# Designing a minibinder against elongation factor Tu

The binder covers a surface of short strands and neighbouring loops on elongation factor Tu from Eubacteriales, where hydrophobic and aromatic side chains lie among polar and charged ones. The sequence used here may be just one domain of the protein. The binder is an 88-residue miniprotein that faces this surface with its own strands and loops.

Target sequence: MSRKFEAKICWLSETQGGRKDIPLGDKYAPIIKLTKTQHKSNDFWSVFVFNKKKISRNETLSNIEYLSDNAPDNLSVGVEFVLYEGSKMVANGIVLREIMC

Starting binder: SRALREARRLRDALRRAIRRRLPGDRPRLMVVPQDPETATLVLILTSAETGLASDPNFGFDPEGRPQLTYSPSAIPEHVALVREVLAQ

A model of the two together, with the target as the first chain:
Amino acid sequence: MSRKFEAKICWLSETQGGRKDIPLGDKYAPIIKLTKTQHKSNDFWSVFVFNKKKISRNETLSNIEYLSDNAPDNLSVGVEFVLYEGSKMVANGIVLREIMC
Amino acid sequence: SRALREARRLRDALRRAIRRRLPGDRPRLMVVPQDPETATLVLILTSAETGLASDPNFGFDPEGRPQLTYSPSAIPEHVALVREVLAQ
Repeated sequence: MSRKFEAKICWLSETQGGRKDIPLGDKYAPIIKLTKTQHKSNDFWSVFVFNKKKISRNETLSNIEYLSDNAPDNLSVGVEFVLYEGSKMVANGIVLREIMC
Repeated sequence: SRALREARRLRDALRRAIRRRLPGDRPRLMVVPQDPETATLVLILTSAETGLASDPNFGFDPEGRPQLTYSPSAIPEHVALVREVLAQ
């Protein structure tokens, strides 16, 4: 059972090299890279991102979860991250809380 | 788009190669449209022997060219298969 987290995500504009639009729908699956992580096995991992609401022009309140069951257990409150589509940086964010079932 | 077509082509090739060469392993493949001209293919491949998964991700540019990214923890046999399919 994968752990789910709520995050604030700041989306890069198209002129900054990011997406044209903030992704909507239930199938957005970028790559996450944590900043300032010390885990030896953690570099890039796929996550589901669900954008729950827009909280400013370029920010969303979003749920994130790793796609793989054996992804590292390294998300926690205050962790900062970057999201990629391939080599294209599309957003940065910070984990706000864990979502408990 | 060309990116979406190439992502679907690689998805199908990977599914066939995994079934042939790693028949006990379980693939989860997902093609995700991105911008109108780009796409992503996600593979989560779970080892039957260990239960551990590899998570290679492919970004496709507007010309349909894939860029492979994977975690250092990816299983070497999975990465080798993926690279062989990409070389075809």

Every structure and every effect on binding described here comes from computer prediction, with nothing measured. Each variant is made from, and compared with, the parent sequence, meaning the best design up to that point. Residues belong to the binder unless marked as the target's.

## 1. D55M

Might the D55M variant be expected to bind the target more poorly?

Result: Yes, poorer binding is expected. In the parent sequence, loop residue D55 rests against target W45 and S46 and hydrogen-bonds to both the backbone and side chain of that serine. With methionine, the binder cannot be placed reliably. A thioether is a poor substitute for a hydrogen-bonding carboxylate, which probably explains the loss. The edit is dropped.

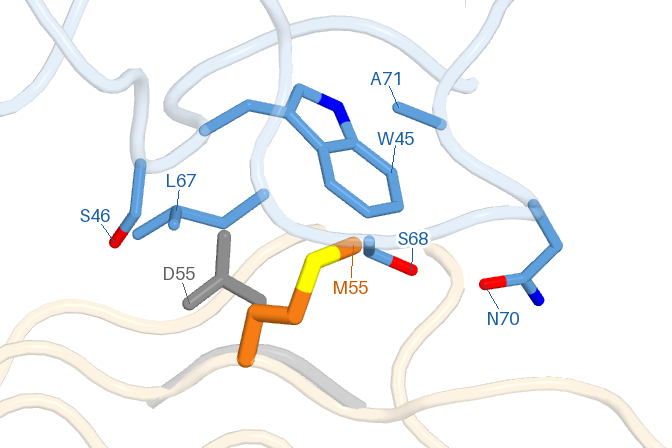
D55M is laid onto the earlier pose, with the old side chain gray, the new one orange and target residues, including W45, S46 and S68, blue. Each close-up shows one of several predicted models, with close polar atoms joined by dashes; the text follows the consensus of the predictions, so the two can differ.

## 2. I44A and D55Y

If I44A and D55Y went into the binder, would the modelled complex be more or less stable?

Result: Less stable. No dependable binding position emerges. I44, in the second strand, lies against target L67 and S68, and alanine offers much less hydrophobic surface. Tyrosine replaces the compact D55 with a bulky ring. Either edit could be responsible, and neither is kept.

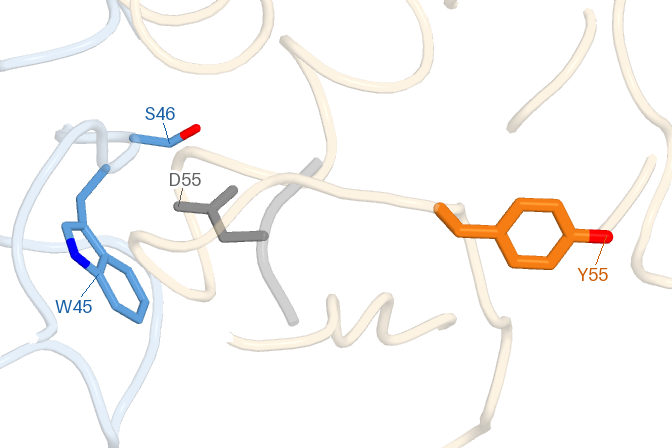
D55Y is laid onto the earlier pose beside target W45 and S46.

## 3. A53M and Q67M

Is the variant with A53M and Q67M predicted to bind the target worse?

Result: Yes, worse. In the parent sequence, A53 in the third strand touches target N70, and Q67 in the fifth hydrogen-bonds to target S87. The variant's placement is too uncertain to read new contacts. Crowding at 53 and loss of the amide at 67 are both plausible causes. Both edits are discarded.

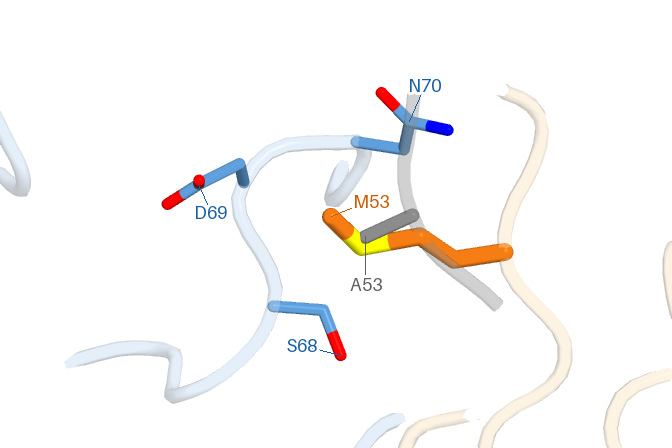
A53M is shown with target S68, D69 and N70.

## 4. L52K

Can you tell whether L52K improves or worsens predicted binding?

Result: Neither; it looks neutral. Leucine and lysine alike only graze target N70 from the third strand, so the position is probably exposed enough to accept a charge. S71 gains a hydrogen bond to target D43 without evident benefit. The parent sequence stays.

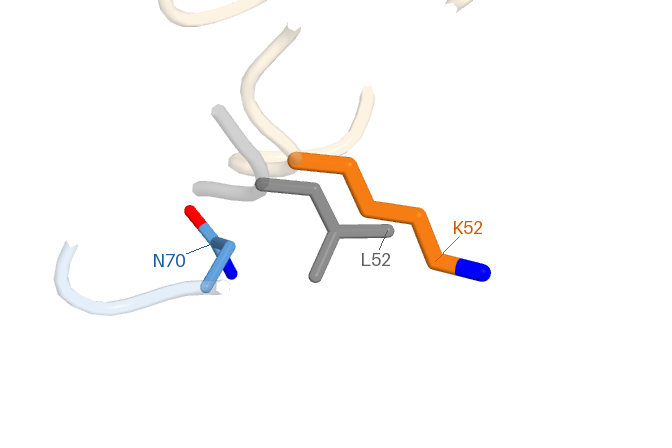
L52K is shown beside target N70.

## 5. G59F

What does G59F do to the binder's computed affinity for the target?

Result: It raises it greatly. G59, in the fourth strand, has no side chain and scarcely reaches target G86. Phenylalanine lies against target E85, and its broad ring probably fills space that glycine leaves empty. Elsewhere, V42 now meets target L67, Q67 meets target G86 and P72 meets target N42, while Q34 loses its hydrogen bond to target R19. This variant becomes the parent sequence.

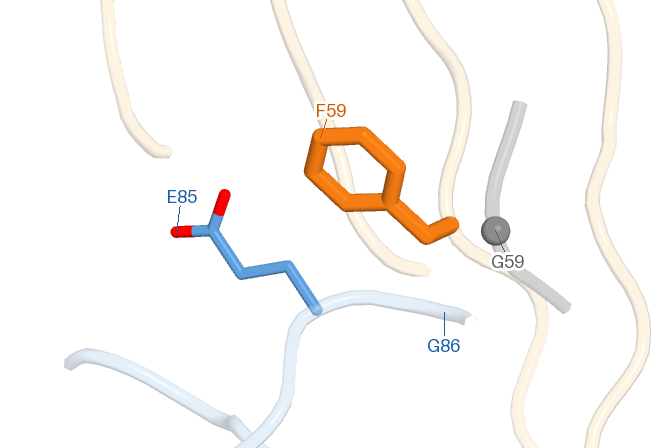
G59F is shown with target E85 and G86.

## 6. S71P

Is predicted binding enhanced by the S71P variant?

Result: No, it is diminished. This loop position trades contact with target D43 for contact with target W45. D55 loses both hydrogen bonds to target S46, and R28 loses its bond to the backbone of target L67. Proline restricts the backbone and has no amide hydrogen, so it may alter how the binder sits. Serine is retained.

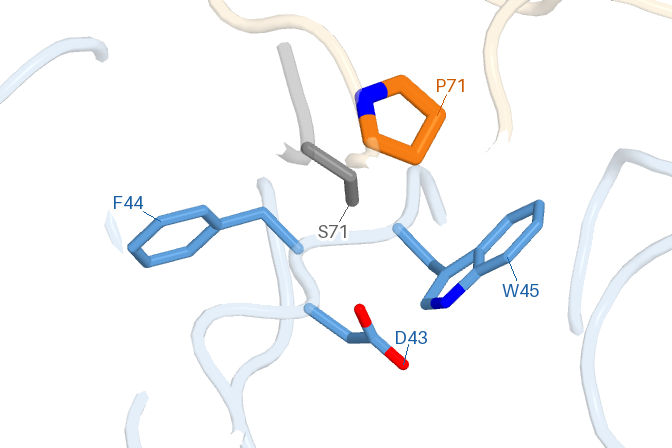
S71P is shown with target D43, F44 and W45.

## 7. L52N

Might the L52N variant be expected to bind more poorly?

Result: No; predicted binding is similar. Asparagine brushes target N70 as lightly as leucine does. With hydrophobic, charged and neutral polar residues all faring alike, this side chain appears to contribute little. The edit is not adopted.

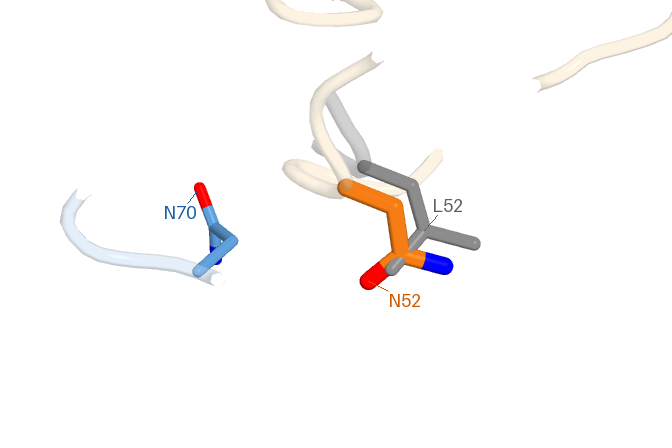
L52N is shown beside target N70.

## 8. P72Y and S73L

If P72Y and S73L went into the binder, would the modelled complex be more or less stable?

Result: Much less stable. In this loop, P72 touches target N42, whereas tyrosine reaches target N42, F44 and W45. Leucine at 73 gives up serine's faint contact with target D43, and S71 moves from target D43 to F44. The larger side chains may displace the loop, but the contacts do not single out a cause. Both edits are dropped.

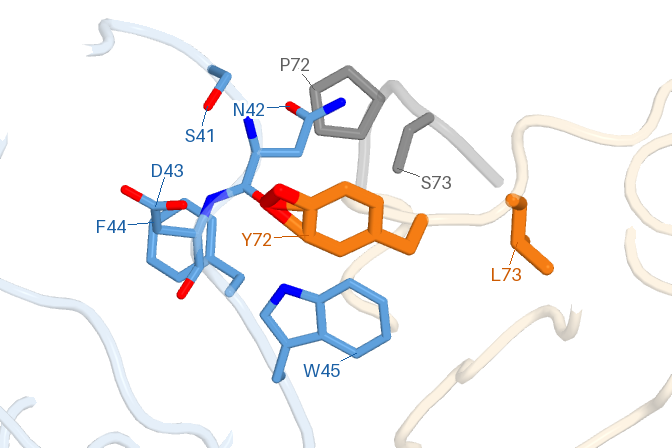
P72Y and S73L are shown near target N42, D43, F44 and W45, with the old binder laid onto the new pose.

## 9. D55S

Is the D55S variant predicted to bind the target worse?

Result: Yes, much worse. Serine makes only glancing contact with target W45 and S46, and both of aspartate's hydrogen bonds to target S46 disappear. Being small and polar is evidently insufficient; the site seems to need the carboxylate's reach and its two accepting oxygens. D55 stays.

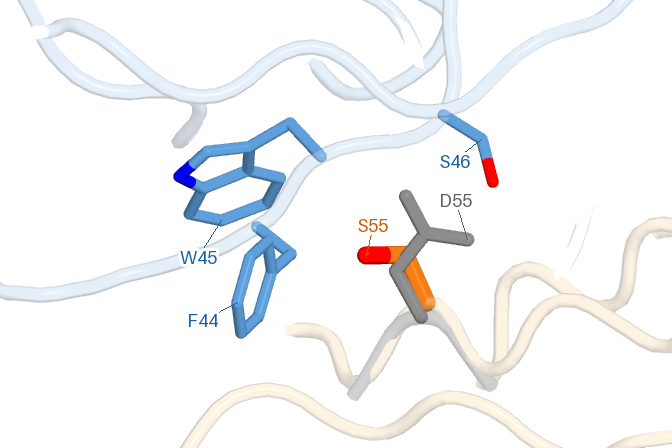
D55S is shown with target F44, W45 and S46.

## 10. D35E and P72N

Can you tell whether D35E together with P72N improves or worsens predicted binding?

Result: The pair worsens it. D35, in the first strand, forms a salt bridge with target R19 in the parent sequence, but the longer glutamate links to that residue only by a backbone hydrogen bond. Asparagine at 72 exchanges proline's contact with target N42 for light touches on target S41, N42 and D43. D55 also parts from target W45, and S71 from target D43. Either edit may loosen the fit, and neither is kept.

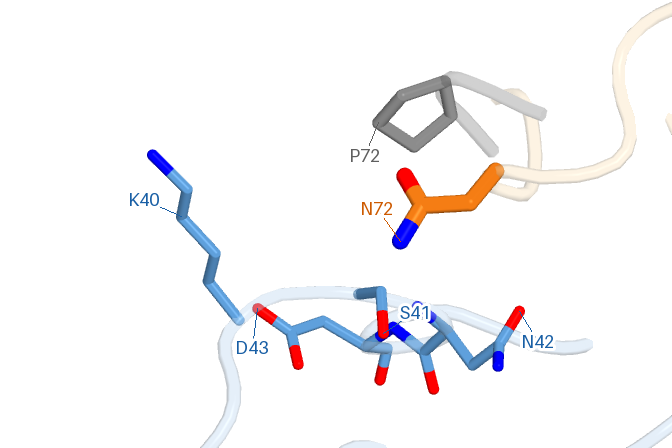
P72N is shown near target S41, N42 and D43, with the old binder laid onto the new pose.

## 11. F59M and Q67M

What do F59M and Q67M do to computed affinity?

Result: They lower it. Methionine at 59 still meets target E85, though with a flexible chain in place of a flat ring. Methionine at 67 lies against target G86 and S87 but loses glutamine's hydrogen bonds to that serine and its backbone. Those bonds are a plausible cause, although the two edits cannot be separated. The parent sequence is unchanged.

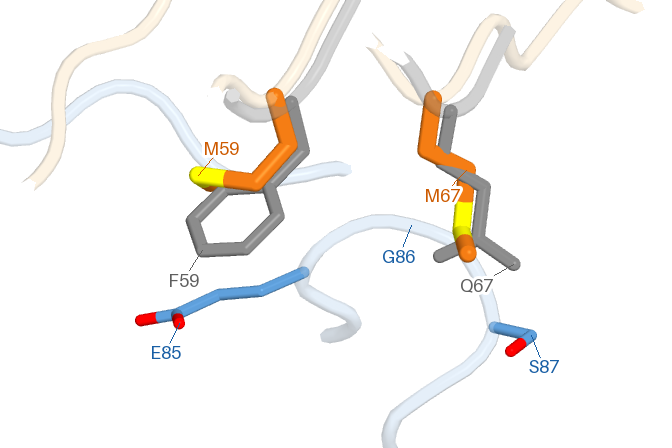
Q67M and F59M are shown with target E85, G86 and S87.

## 12. Q67E and S71P

Is predicted binding enhanced by combining Q67E with S71P?

Result: No, it is diminished. Glutamate, close to glutamine in shape, preserves the contact with target G86 and both hydrogen bonds to target S87. Position 71 shifts from target D43 to F44, while D55 stops resting on target S46 and P72 leaves target N42. S71P is unfavorable alone and could account for the result, leaving the effect of Q67E unresolved. Both are discarded.

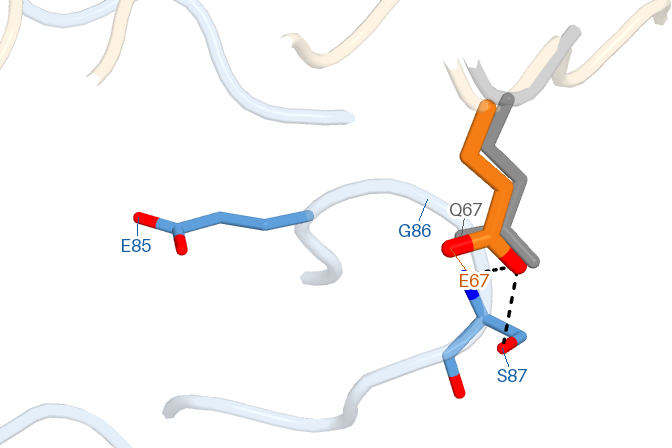
Q67E is shown with target E85, G86 and S87.

## 13. V42I and P72R

Might the variant with V42I and P72R be expected to bind more poorly?

Result: No; it is predicted to bind better. In the second strand, isoleucine keeps valine's contacts with target S46 and L67, and its extra carbon may fill the space more snugly. At 72, proline's contact with target N42 gives way to a hydrogen bond from arginine's backbone to target D43. Q34 gains contact with target A29, although D35 comes close to the similarly charged target E85. Neither edit can be credited alone, and both enter the parent sequence.

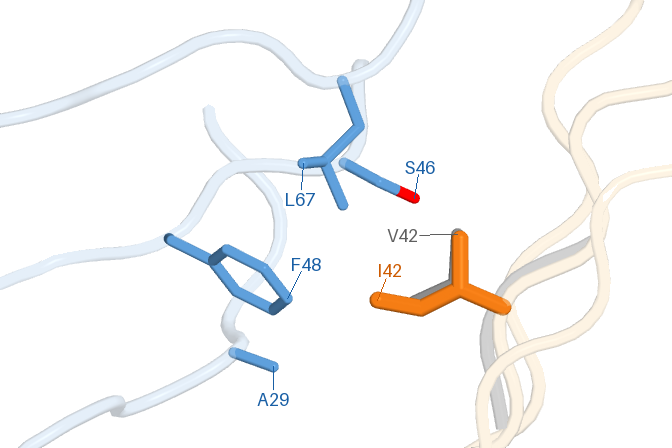
V42I is shown with target A29, S46, F48 and L67.

## 14. T50S and S71P

If T50S and S71P went into the binder, would the modelled complex be more or less stable?

Result: Less stable. Loop position 50 has no consistent target contact as either threonine or serine. S71 rests on target W45 in the current parent sequence, whereas proline only skims target D43 and F44. L52 also loses contact with target N70. Given its earlier behavior, proline is the likelier cause. Neither edit is kept.

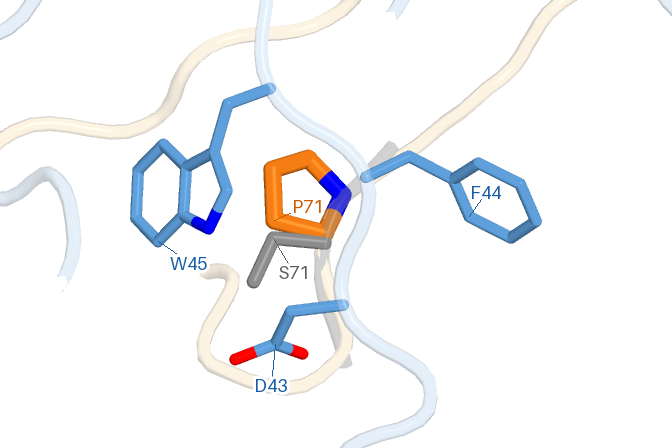
S71P is shown with target D43, F44 and W45.

## 15. P33E and S71P

Is the variant with P33E and S71P predicted to bind worse?

Result: Yes, far worse. The binder shifts on the target, and position 71 loses target W45 without finding another lasting partner. L52 loses its contact with target N70, and A53 its backbone hydrogen bond to the same residue. Even moving D35 away from target E85 does not compensate. Position 33, in the first strand, makes no persistent target contact before or after, so any effect there is probably indirect. Both edits are dropped.

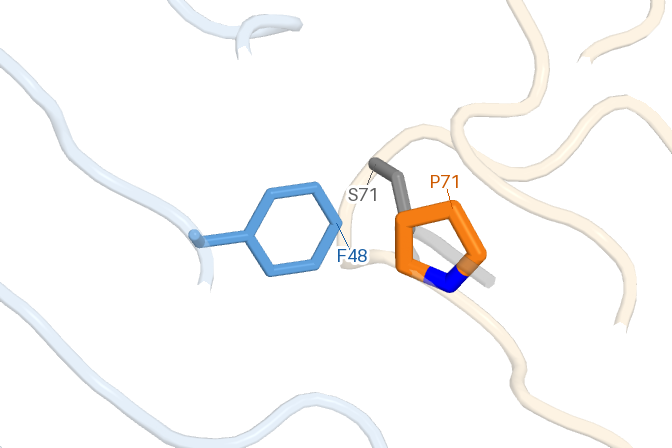
S71P is shown with target F48, with the old binder laid onto the new pose.

## 16. R9A and P33E

Can you tell whether R9A together with P33E improves or worsens predicted binding?

Result: The pair worsens it greatly. Neither position 9, in the first helix, nor position 33 holds a lasting target contact in either design. Yet Q34 separates from target A29, L52 from target N70 and D55 from target S46, while V32 picks up target K27. P33E appears in two large losses, suggesting that proline helps shape the first strand, though direct contacts cannot explain this. The parent sequence stays.

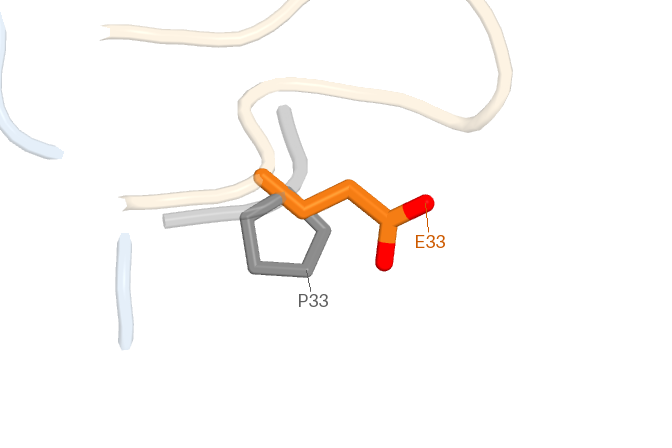
P33E is shown with no target residue close enough to be drawn.

## 17. D55L and F59L

What do D55L and F59L do to computed affinity?

Result: They lower it sharply, and no trustworthy arrangement of the complex is found. Leucine at 55 lacks the oxygens with which aspartate bonds to target S46. Leucine at 59 removes the ring that covers target E85 and G86. Both changes plausibly do harm, in unknown shares, and neither is adopted.

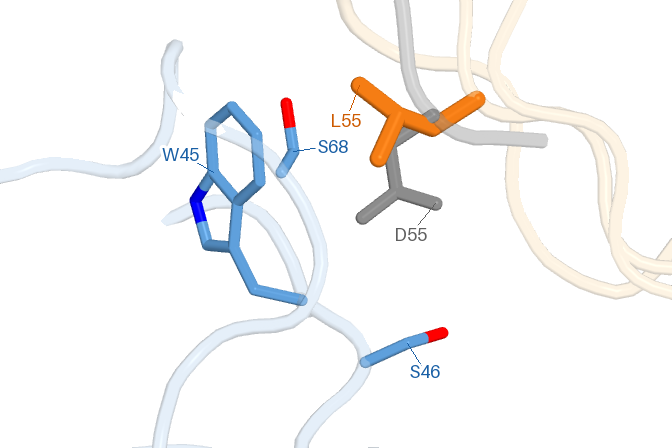
D55L is shown with target W45, S46 and S68.

## 18. S71P

Is predicted binding enhanced by S71P alone, now that the parent sequence carries I42 and R72?

Result: No, it is diminished. Position 71 moves from target W45 to F44. R28 again loses its hydrogen bond to the backbone of target L67, I44 leaves target S68, and L52 leaves target N70. These scattered losses fit the idea that proline here disturbs the seating of the whole binder. S71 stays.

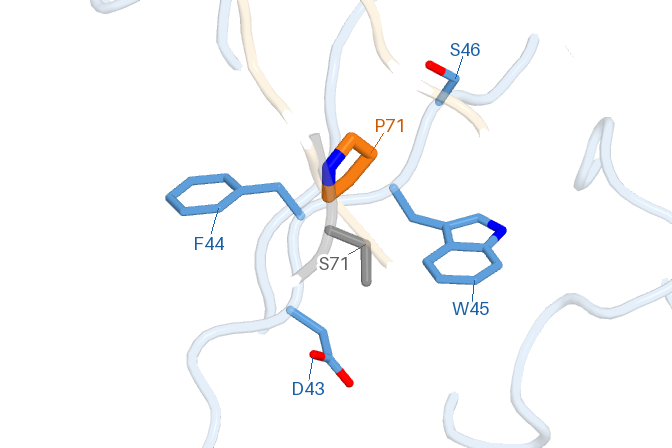
S71P is shown with target D43, F44, W45 and S46.

## 19. R9A and P56L

Might the variant with R9A and P56L be expected to bind more poorly?

Result: No; predicted binding is similar. Neither helix position 9 nor loop position 56 engages the target consistently, before or after. Unless the edits offset each other, R9A is tolerated, which points toward P33E as the cause of the loss in variant 16. The parent sequence is retained.

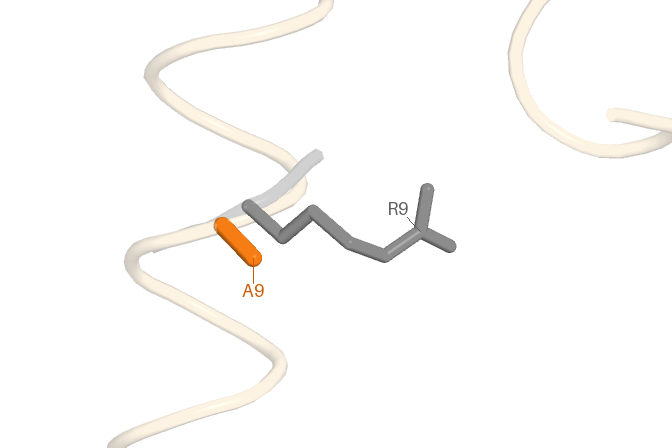
R9A is shown with no target residue close enough to be drawn.

## The resulting design

The best design is variant 13, carrying V42I, G59F and P72R. It is predicted to bind far better than the starting binder, with a confidently modelled interface.

Final binder: SRALREARRLRDALRRAIRRRLPGDRPRLMVVPQDPETATLILILTSAETGLASDPNFFFDPEGRPQLTYSRSAIPEHVALVREVLAQ

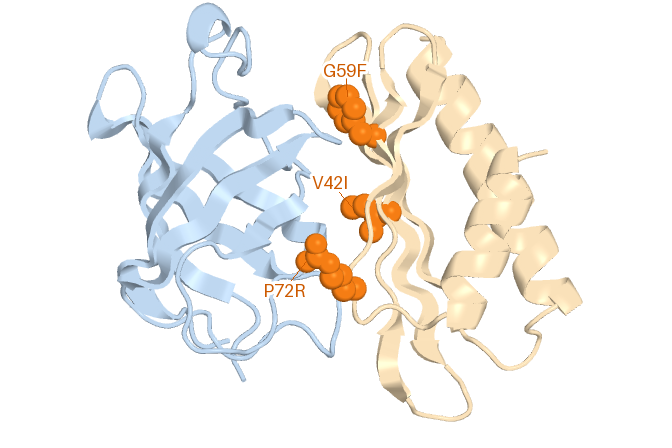
The whole final complex is shown with the target pale blue, the binder pale orange and the side chains that differ from the start as orange spheres.

## What this target wants from a binder

The predictions favor a polar anchor surrounded by close packing. Aspartate at 55 hydrogen-bonds to target S46, as does N57, and every variant replacing D55 fares worse. Phenylalanine at 59, over target E85 and G86, gives the clearest gain from a single edit.

Branched hydrophobic residues at 42 and 44 suit the patch around target L67. A hydrogen-bonding side chain such as glutamine at 67 appears to suit target S87, and D35 pairs with target R19. The loop facing target D43 to W45 does best with serine at 71 and arginine at 72, although arginine is tested only alongside V42I and bonds through its backbone. N57 and T69 cover target I31, but their importance is untested.

The predictions argue against replacing D55 or placing proline at 71. Less certainly, because these edits always come in pairs, they disfavor glutamate at 33, methionine at 67, aliphatic replacements for F59, and tyrosine at 72 with leucine at 73. Position 52, and apparently 9 and 56, accept the changes tried but offer no predicted gain.